Mutations in an antibody Fv against a Myxococcia response regulatory domain

The binder covers a surface of helices, loops and a short strand on a response regulatory domain-containing protein from Myxococcia, where exposed hydrophobic side chains lie among acidic and basic ones. All structures and binding effects described here come from computational prediction, not from laboratory measurement.

Target sequence: MLNCVLAVDDDLDILMAFKDVLELEGHRVLLARGGREALELLGQGERPDVILLDLMMPDGNGWEFRDRQLADASLASIPVVVISGQGVSAREVIALGVDDYLKKPVDVERLLGAVSRFASAREEDVPHA

Starting antibody Fv: VH: QVQLQESGPGLVKPSETLSLTCTVSGFSIEGYFVHWVRQAPGKGLEWLGVINYQDITAYNTPFTSRLTISVDTSKNQFSLKLSSVTAADTAVYYCARQRTTNLLHWGQGTLVTVSS VL: EIVLTQSPDFQSVTPKEKVTITCRASQSIGRALHWYQQKPDQSPKLLIKHTSILASGIPSRFSGSGSGTDFTLTINSLEAEDAATYYCQQYYGAQWTFGQGTKLEIK

Folding the sequences together gives this model.
């Protein structure tokens, strides 16, 4: 099954590494070098199944992107996995309310696992009777 | 089917430790945050804390000296220990799985009574 | 700690009425607020997420609004099955809290 993944990171080498790994597994990958570019793609109607989000980017840091996403009903339910290379505290991860956190350098198996788990998670938004 | 089920002793003596387990099924424990919430009889919901499979954890501030939340990935279980209990800790205890920022999937809850 | 104060604590209501429940936060929480419904002897059920977004399967008679410190849950044309206790919950930061609850009963 093909999933659409939006990867958001200011480091092009990291974005290209994610793209290579995810496309090899059959995923469609969208790349954004910042939160503003990510919002532009979403504004054009792109609806990824999961977002991989770097927290610390120049303009439009990950916190800012997350706030805008949650304020938009059409985007708020898209799962987010945070990826960070520096010590992000447990408090900060929890405060973002994201679905998972992966520390750089990202283990390939963990990246693919997170994408697989969360790309299908939208079906779980319906409560059981 | 996503399921969470709380289990543990229904009766705990004052000053002892309350211990509960949340057993999960129908999803991989990897990648999810699980919260503990309690509700004293006739009272409102009280958030206790959160943990995920990586042991990323936070506690409600009043409980930080008495509360431990833990995870055992080999058993698909999350655990809660609350030490030095009093009658004020009598409540239904829930575990719930986080989805984005909300609690969509809840266990049925288990009543724990603290009584001498 | 961010305290959420709901109003009213209790309301006896007639079917078809419009019902409004308020939640006030002790500090600004932006839009970081959910509403839950809990019926007797049941686990809480997610009702409204992110202030105003209906959870899947929730009837359109429910709506939410607000920002900052003042939030409102509205039930337009109440139905008998809406008799329950309603809780607001904030997720601003790492310390979550619930309001004390608002119980609605049918007259």
């Amino acid at each position: 099954m093909l999933n659409c993944v939006l990867a958001v990171d200011d480091d092009l080498d990291i974005l290209m590494a994610f793209k290579d790994v995810l496309e090899l597994e059959g995923h469609r990958v969208l790349l954004a070098r910042g939160g503003r570019e990510a919002l532009e793609l979403l504004g054009q109607g792109e609806r990824p199944d999961v977002i991989l989000l770097d927290l610390m980017m120049p303009d439009g840091n990950g916190w800012e992107f997350r706030d805008r996403q949650l304020a938009d009903a059409s985007l708020a339910s898209i799962p987010v996995v945070v990826i960070s290379g520096q010590g992000v505290s447990a408090r900060e991860v929890i405060a973002l309310g994201v679905d998972d956190y992966l520390k750089k350098p990202v283990d390939v198996e963990r990246l693919l696992g997170a994408v697989s788990r969360f790309a299908s998670a939208r079906e779980e938004d319906v409560p059981h009777a | 089917q996503v399921q969470l089920q709380e289990s543990g002793p229904g009766l705990v003596k004052p000053s002892e430790t309350l211990s509960l387990t949340c057993t999960v099924s129908g999803f991989s424990i990897e990648g999810y945050f699980v919260h503990w919430v309690r509700q004293a009889p006739g009272k409102g919901l009280e958030w206790l804390g959160v943990i995920n499979y990586q042991d990323i954890t936070a506690y409600n501030t009043p409980f930080t000296s008495r509360l431990t939340i833990s995870v055992d990935t080999s058993k698909n279980q999350f655990s809660l220990k609350l030490s030095s209990v009093t009658a004020a800790d009598t409540a239904v205890y829930y575990c719930a799985r986080q989805r984005t920022t909300n609690l969509l999937h809840w266990g049925q809850g288990t009543l724990v009574t603290v009584s001498s | 700690e961010i305290v959420l104060t709901q109003s009213p604590d209790f309301q006896s209501v007639t079917p078809k009425e419009k019902v409004t429940i308020t939640c006030r936060a002790s500090q600004s929480i932006g839009r970081a607020l959910h509403w839950y419904q809990q019926k007797p002897d049941q686990s809480p059920k997610l009702l409204i997420k992110h202030t105003s977004i209906l959870a899947s399967g929730i009837p359109s008679r429910f709506s939410g609004s607000g920002s900052g410190t003042d939030f409102t849950l509205t039930i337009n044309s109440l139905e008998a099955e809406d008799a329950a206790t309603y809780y607001c919950q904030q997720y601003y930061g790492a310390q979550w809290t619930f309001g004390q609850g608002t119980k609605l009963e049918i007259k």

Residues are numbered sequentially along each chain, not by an antibody scheme. Each variant is made from, and compared with, the working design, meaning the best one so far.

Variant 1 changes heavy-chain Tyr32 to Met, Gln54 to Met and Arg99 to Lys, one in each heavy-chain CDR. On the target, the tyrosine rests on Phe118, the glutamine hydrogen-bonds to the Tyr101 backbone, and the arginine pairs with Asp99 and lies against Ala121. Set against the working design, the variant is a weaker predicted binder. Neither methionine keeps the old interaction, and the lysine turns to target Asp125 and the Ala121 backbone, which apparently does not compensate.

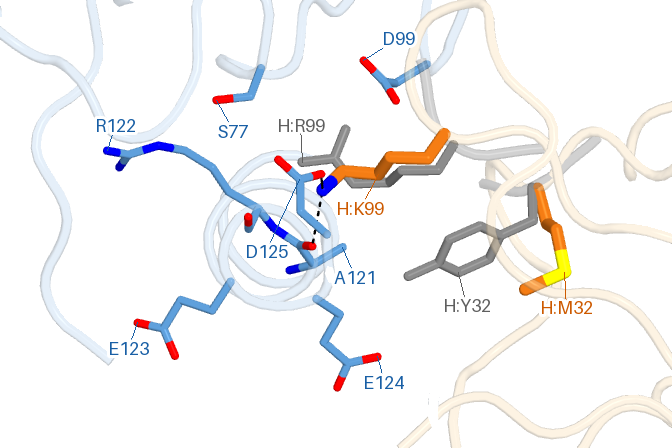
Heavy-chain Arg99 to Lys and Tyr32 to Met near target Asp99, Ala121 and Asp125, with old side chains gray, new ones orange and target residues blue. The close-ups each come from a single predicted structure, whose polar contacts are dashed; the text counts only contacts that most of the models share.

Variant 2 changes heavy-chain Tyr53 to Arg and Gln54 to Phe in CDR-H2, and light-chain Ser56 to Trp in CDR-L2. The tyrosine hydrogen-bonds to target Asp100 and Arg110, the glutamine to the Tyr101 backbone, and the serine meets target Asp125 and Val126. According to the structural model, these mutations greatly decrease binding. The complex cannot be placed reliably, though an arginine near target Arg110 may be repelled, and a phenylalanine side chain cannot replace the glutamine's hydrogen bond.

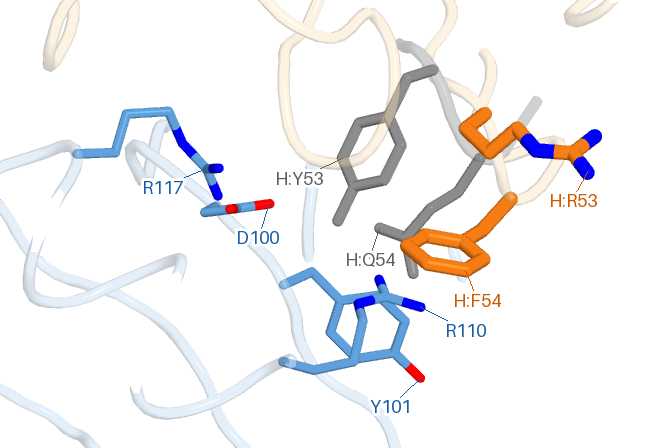
Heavy-chain Tyr53 to Arg and Gln54 to Phe, with target Asp100, Tyr101 and Arg110.

Variant 3 changes heavy-chain Tyr32 to Gln, Asn52 to Lys and Leu104 to Lys. The tyrosine contacts target Phe118, the asparagine grazes target Asp100, and the CDR-H3 leucine lies on target Asp125 and Pro127. The set is predicted to be highly detrimental to binding. No trustworthy pose emerges, so the loss of two packing side chains is only a possible cause.

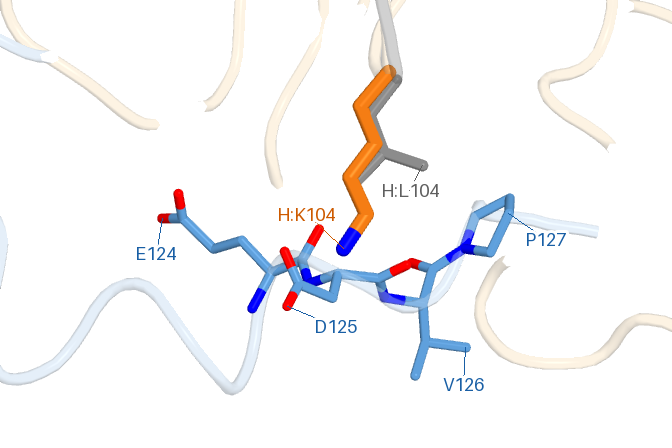
Heavy-chain Leu104 to Lys, laid onto the earlier pose beside target Asp125 and Pro127.

Variant 4 changes heavy-chain Gly31 to Ser and Tyr32 to Phe in CDR-H1. The glycine skims target Asp99, Asp100, Arg117 and Phe118, and the tyrosine leans on that phenylalanine. The likely effect is that binding gets weaker. The serine now meets target Phe118, the new ring has no stable partner, and heavy-chain Thr100 loses its backbone hydrogen bond to target Asp99. Adding a side chain so close to the target may displace the neighboring loops.

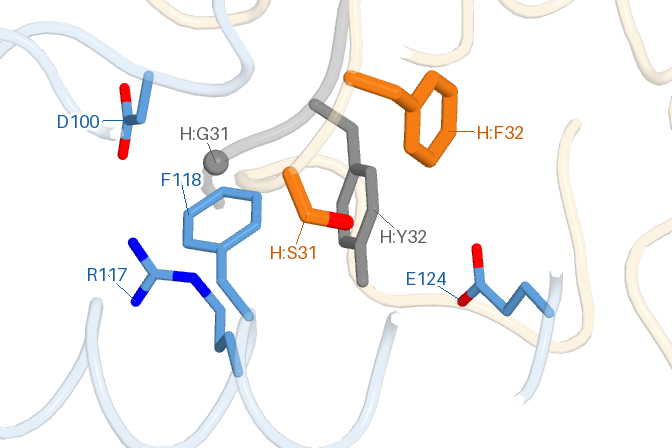
Heavy-chain Gly31 to Ser and Tyr32 to Phe, with target Arg117 and Phe118.

Variant 5 changes heavy-chain Arg97 to Gly and light-chain Ser56 to Gly. The CDR-H3 arginine forms a salt bridge with target Glu124, and the serine touches target Asp125 and Val126. Predicted association is disfavored relative to the working design. Neither glycine holds the target, and target Asp125 trades packing with heavy-chain Leu104 for a hydrogen bond with heavy-chain Thr100. The lost charge pair and added flexibility could both contribute.

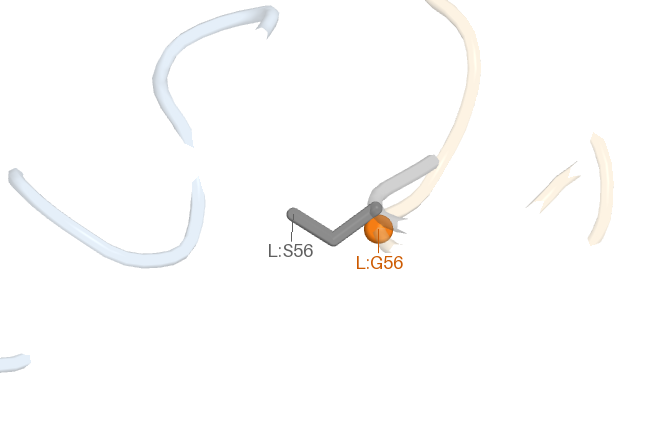
Light-chain Ser56 to Gly, with the old binder laid onto the new pose and no target residue near enough to draw.

Variant 6 changes heavy-chain Tyr32 to Thr and Tyr53 to Phe. The first tyrosine sits on target Phe118, and the second hydrogen-bonds to target Asp100 and Arg110. This variant is modelled as a weaker binder than the working design. Those interactions disappear, as does the bond from heavy-chain Gln54 to target Tyr101, suggesting that the hydroxyl of heavy-chain Tyr53 helps seat CDR-H2 against the strand.

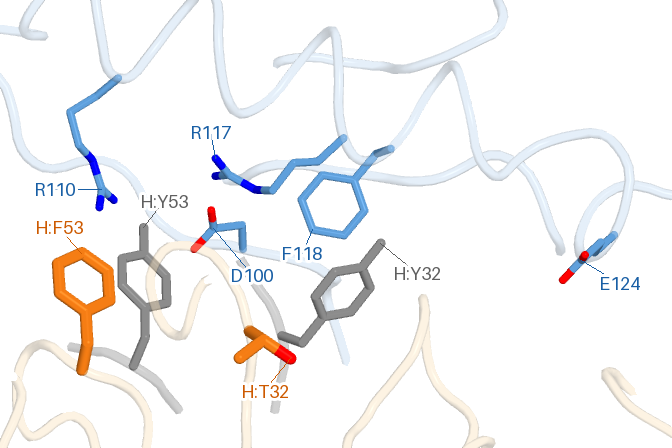
Heavy-chain Tyr53 to Phe and Tyr32 to Thr, with target Asp100, Arg110 and Phe118.

Variant 7 changes heavy-chain Thr100 to Asn in CDR-H3 and light-chain Tyr91 to Ser in CDR-L3. The threonine's backbone hydrogen-bonds to target Asp99, and the tyrosine brushes target Leu70. According to the model, the pair increases binding, and this becomes the working design. The asparagine keeps the backbone bond and adds one to the backbone of target Ser77, while heavy-chain Glu30 gains a salt bridge with target Arg110. The new serine makes no lasting contact. An amide reaches farther than threonine's hydroxyl, which may suit this target loop.

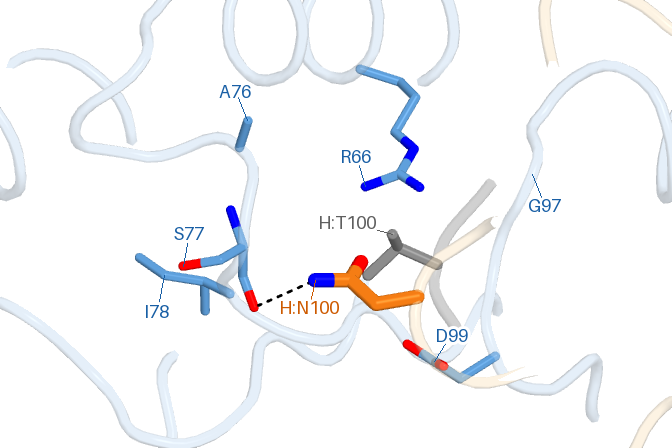
Heavy-chain Thr100 to Asn, with target Ala76, Ser77 and Asp99.

Variant 8 changes heavy-chain Arg99 to Ser, and light-chain Ser56 to Lys and Ala94 to Met. The arginine now pairs with target Asp125, the serine grazes target Glu124 and Val126, and the alanine rests on target Arg91 and Ile94. The set is predicted to be about neutral for binding and is not kept. The new serine hydrogen-bonds to target Asp125, the lysine meets target Val126, and the methionine covers target Arg91 and Ala95. Hydrogen bonds gained elsewhere may be offset by lost packing on target Ile94, including that of heavy-chain Val50.

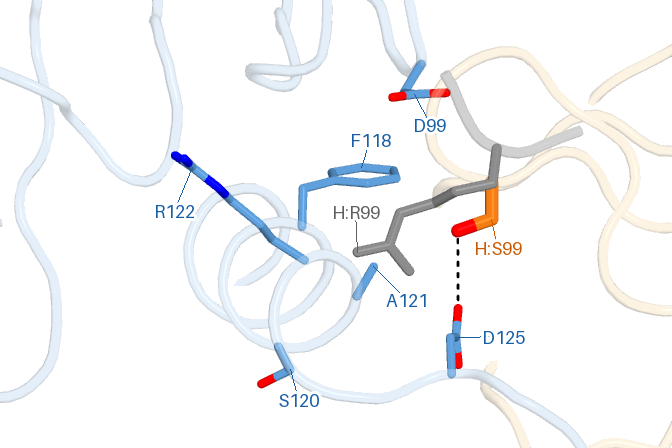
Heavy-chain Arg99 to Ser, with target Asp99, Ala121 and Asp125.

Variant 9 changes heavy-chain Ile56 to Thr and Asn100 to Tyr. The CDR-H2 isoleucine covers target Ala90, Val93, Ile94 and Tyr101, and the asparagine bonds to target Ser77 and Asp99. The expected effect is that binding gets much weaker. There is no dependable pose to inspect, but threonine plausibly fits the hydrophobic patch poorly, and tyrosine may be too bulky for the asparagine's place.

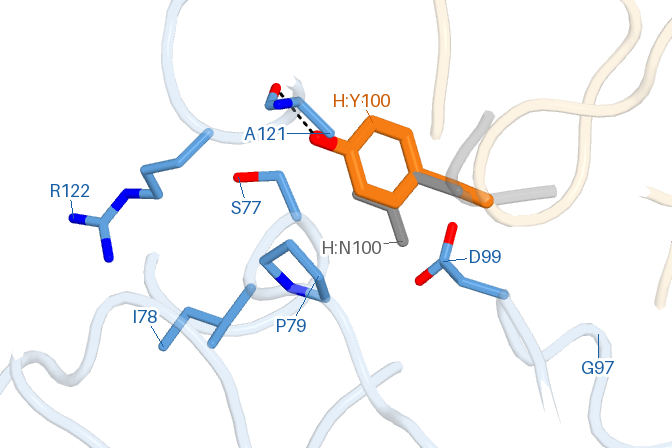
Heavy-chain Asn100 to Tyr, with target Ser77, Ile78 and Asp99.

Variant 10 changes heavy-chain Thr57 to Lys in CDR-H2 and Asn102 to Tyr in CDR-H3. The threonine just reaches target Ala90 and Ile94, and the asparagine has no regular partner. Predicted association is favored over the working design, and both mutations are carried forward. Neither new side chain adds a contact. Target Asp125 gains packing with light-chain Ser56 and loses its salt bridge with heavy-chain Arg99, so the contacts leave the gain unexplained.

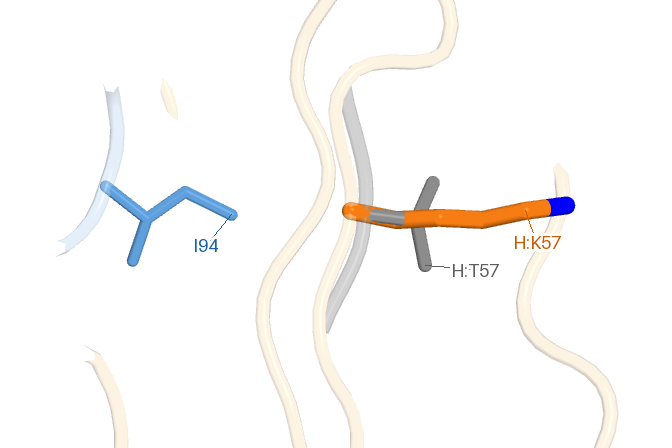
Heavy-chain Thr57 to Lys, with target Ile94.

Variant 11 changes heavy-chain His105 to Pro and light-chain Gly93 to Arg. The CDR-H3 histidine lies against target Glu124, and the CDR-L3 glycine skims target Ile94 and Ala95. The variant is computed to be a roughly equivalent binder, so the working design stays. The proline loses contact, the arginine only brushes target Ala95, and the pose shifts. Contacts gained with target Ile94, Val98 and Asp99 seem to balance others lost with Ala76, Val93 and Asp99.

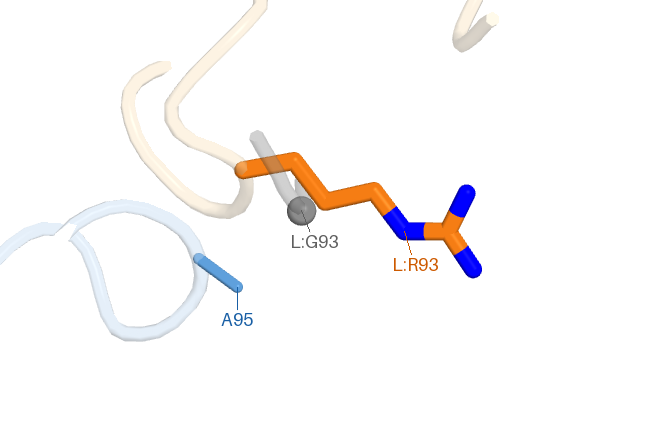
Light-chain Gly93 to Arg, with target Ala95.

Variant 12 changes heavy-chain Gly31 to Ser and Tyr102 to Ala. The glycine lightly touches target Phe118 and nearby residues, while the tyrosine has no stable contact. According to the model, the pair decreases binding. The serine again settles on target Phe118, the alanine stays unengaged, and heavy-chain Tyr32 loses its packing on target Arg117. As in variant 4, the serine may disturb its neighbors, although removing the tyrosine could also matter.

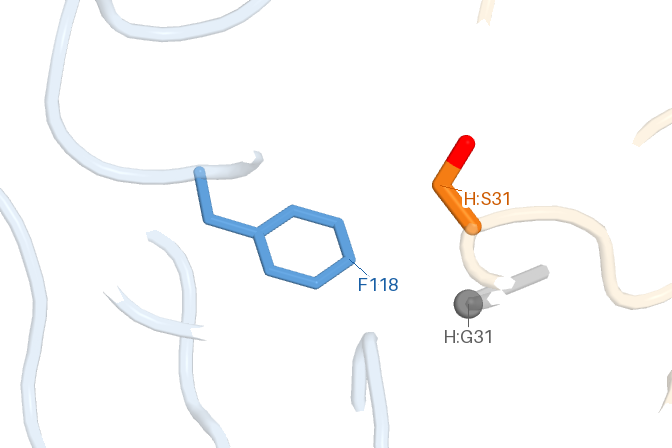
Heavy-chain Gly31 to Ser beside target Phe118, with the old binder laid onto the new pose.

Variant 13 changes heavy-chain Phe33 to Trp and Arg99 to Gln. The CDR-H1 phenylalanine grazes target Val93, Ile94, Val98 and Asp99, and the arginine here pairs with that aspartate. The mutations are predicted to be detrimental to binding. The tryptophan packs against target Val93 and Ile94 and bonds to the backbone of Val98 and Asp99, but the glutamine only skims target Glu124. Losing the salt bridge and the bond from heavy-chain Asn100 to target Asp99 may outweigh the larger ring's contacts.

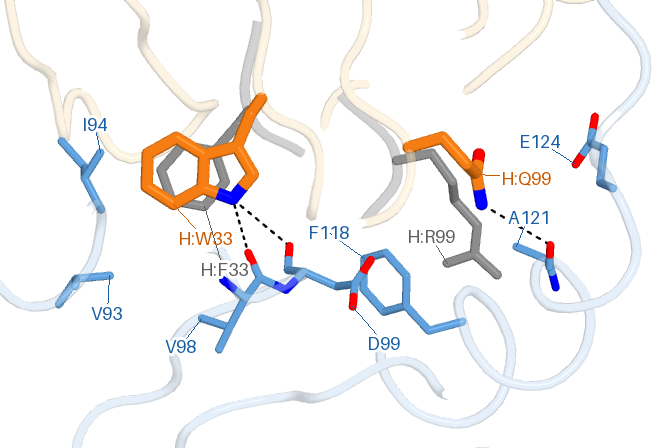
Heavy-chain Phe33 to Trp and Arg99 to Gln, with target Val93, Ile94, Val98 and Asp99.

Variant 14 changes heavy-chain Val34 to Ile and Asn100 to Thr. The CDR-H1 valine has no steady partner on the target, whereas the asparagine bonds to the backbone of target Ala76 and Ser77 and, through its own backbone, to target Asp99. The expected effect is that binding gets far weaker. The threonine keeps only the last of these bonds, and the isoleucine adds nothing. The missing amide is the likelier cause, though an internal effect of the isoleucine is possible.

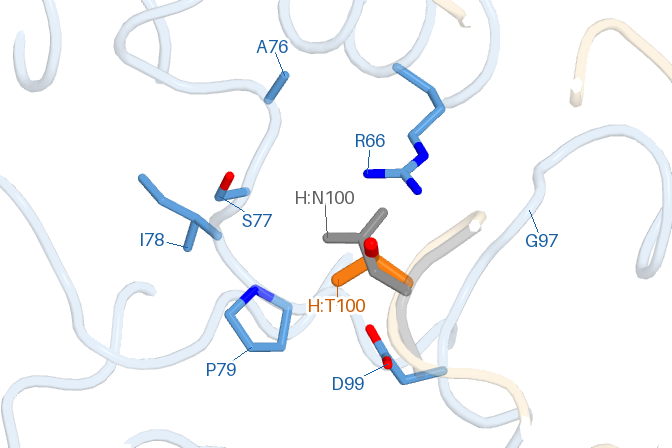
Heavy-chain Asn100 to Thr, with target Ala76, Ser77 and Asp99.

Variant 15 changes heavy-chain Ala58 to Asn, and light-chain Ile53 to Val and Tyr92 to Lys. The CDR-H2 alanine brushes target Ile94, the CDR-L2 isoleucine grazes target Ala73 and Ser77, and the CDR-L3 tyrosine makes no lasting contact. Predicted association is favored, making this the working design. The valine settles on target Ala73 and heavy-chain Arg99 on target Ala121, while the asparagine stays marginal and the lysine unengaged. Closer packing may help, but contacts with target Tyr101 and Asp125 are lost, so the explanation is incomplete.

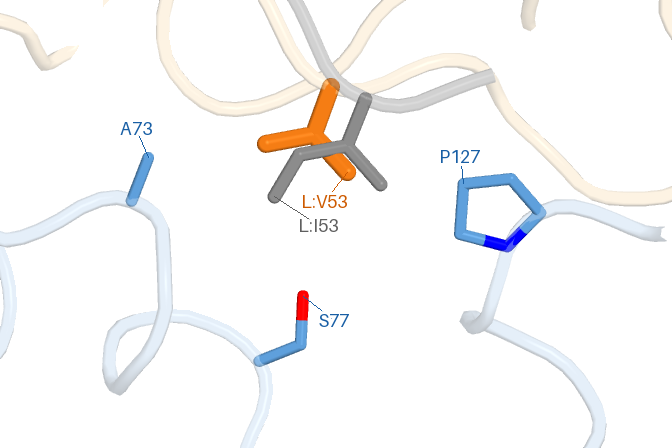
Light-chain Ile53 to Val, with target Ala73, Ser77 and Pro127.

Variant 16 changes heavy-chain Asn58 to Ala and Asn100 to Thr, and light-chain Lys92 to Tyr. The first asparagine skims target Arg91 and Ile94, the second bonds to target Ala76 and Asp99, and the lysine has no stable partner. Set against the working design, this is a much weaker predicted binder. The alanine packs against target Ile94, but the threonine lacks the bond to target Ala76, and heavy-chain Arg99 leaves target Ala121. A second large loss with this threonine points to the amide, without isolating it.

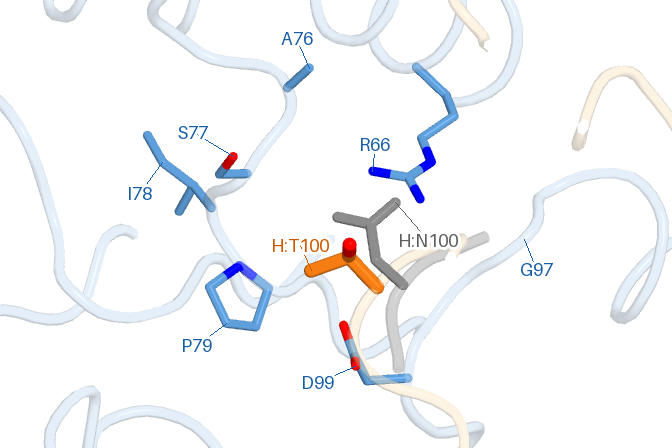
Heavy-chain Asn100 to Thr, with target Arg66, Ala76 and Asp99.

Variant 17 changes heavy-chain Ile29 to Val in CDR-H1, and light-chain Ala32 to Val in CDR-L1 and Gly93 to Thr in CDR-L3. Only the glycine touches the target, lightly, at Ile94 and Ala95. According to the model, the mutations increase binding, and all are kept. Light-chain Val32 and heavy-chain Thr101 now pack against target Leu70, heavy-chain Asn100 hydrogen-bonds to target Arg66, and light-chain Lys92 pairs with target Asp67. The other two new side chains add no contact. Fuller engagement of this helix probably accounts for the gain.

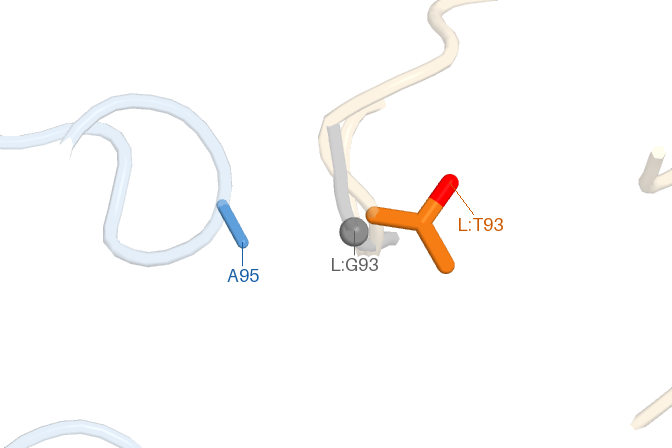
Light-chain Gly93 to Thr, with target Ala95.

Variant 17 is the best design overall, with a confidently modelled interface and far better predicted binding than the start. It carries heavy-chain Val29, Lys57, Asn58, Asn100 and Tyr102, and light-chain Val32, Val53, Ser91, Lys92 and Thr93.

Final sequence: VH: QVQLQESGPGLVKPSETLSLTCTVSGFSVEGYFVHWVRQAPGKGLEWLGVINYQDIKNYNTPFTSRLTISVDTSKNQFSLKLSSVTAADTAVYYCARQRNTYLLHWGQGTLVTVSS VL: EIVLTQSPDFQSVTPKEKVTITCRASQSIGRVLHWYQQKPDQSPKLLIKHTSVLASGIPSRFSGSGSGTDFTLTINSLEAEDAATYYCQQSKTAQWTFGQGTKLEIK

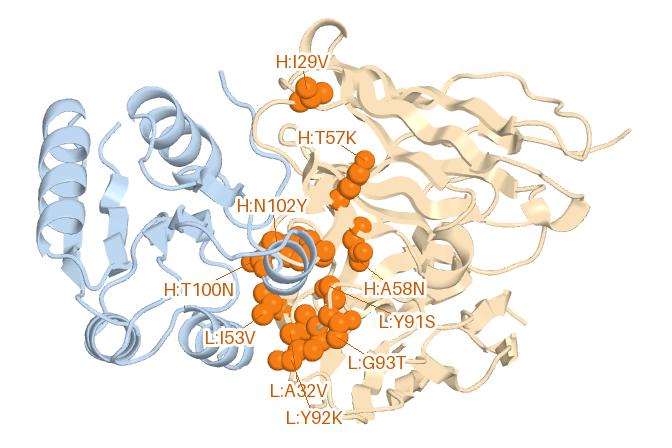
The final complex, with the target pale blue, the binder pale orange and side chains that differ from the start as orange spheres.

Because mutations always come in groups here, preferences at single positions are inferences. The predictions most consistently favor asparagine at heavy-chain 100, where the amide reaches the loop at target Ala76 while the backbone holds target Asp99. They also favor heavy-chain Tyr32 against target Arg117 and Phe118, with glycine just before it, and the hydrogen-bonding heavy-chain Tyr53 and Gln54 along the strand at target Asp100 and Tyr101. Aliphatic side chains suit the helices: heavy-chain Val50 and Ile56 and light-chain Ala94 around target Ile94, and light-chain Val32 on target Leu70, with light-chain Lys92 supplying a positive charge for target Asp67.

The predictions disfavor variants with threonine or tyrosine at heavy-chain 100, serine at heavy-chain 31, or replacements for heavy-chain Tyr32, Tyr53, Gln54 or Ile56. They also argue against adding contacts at the cost of the backbone hydrogen bond to target Asp99.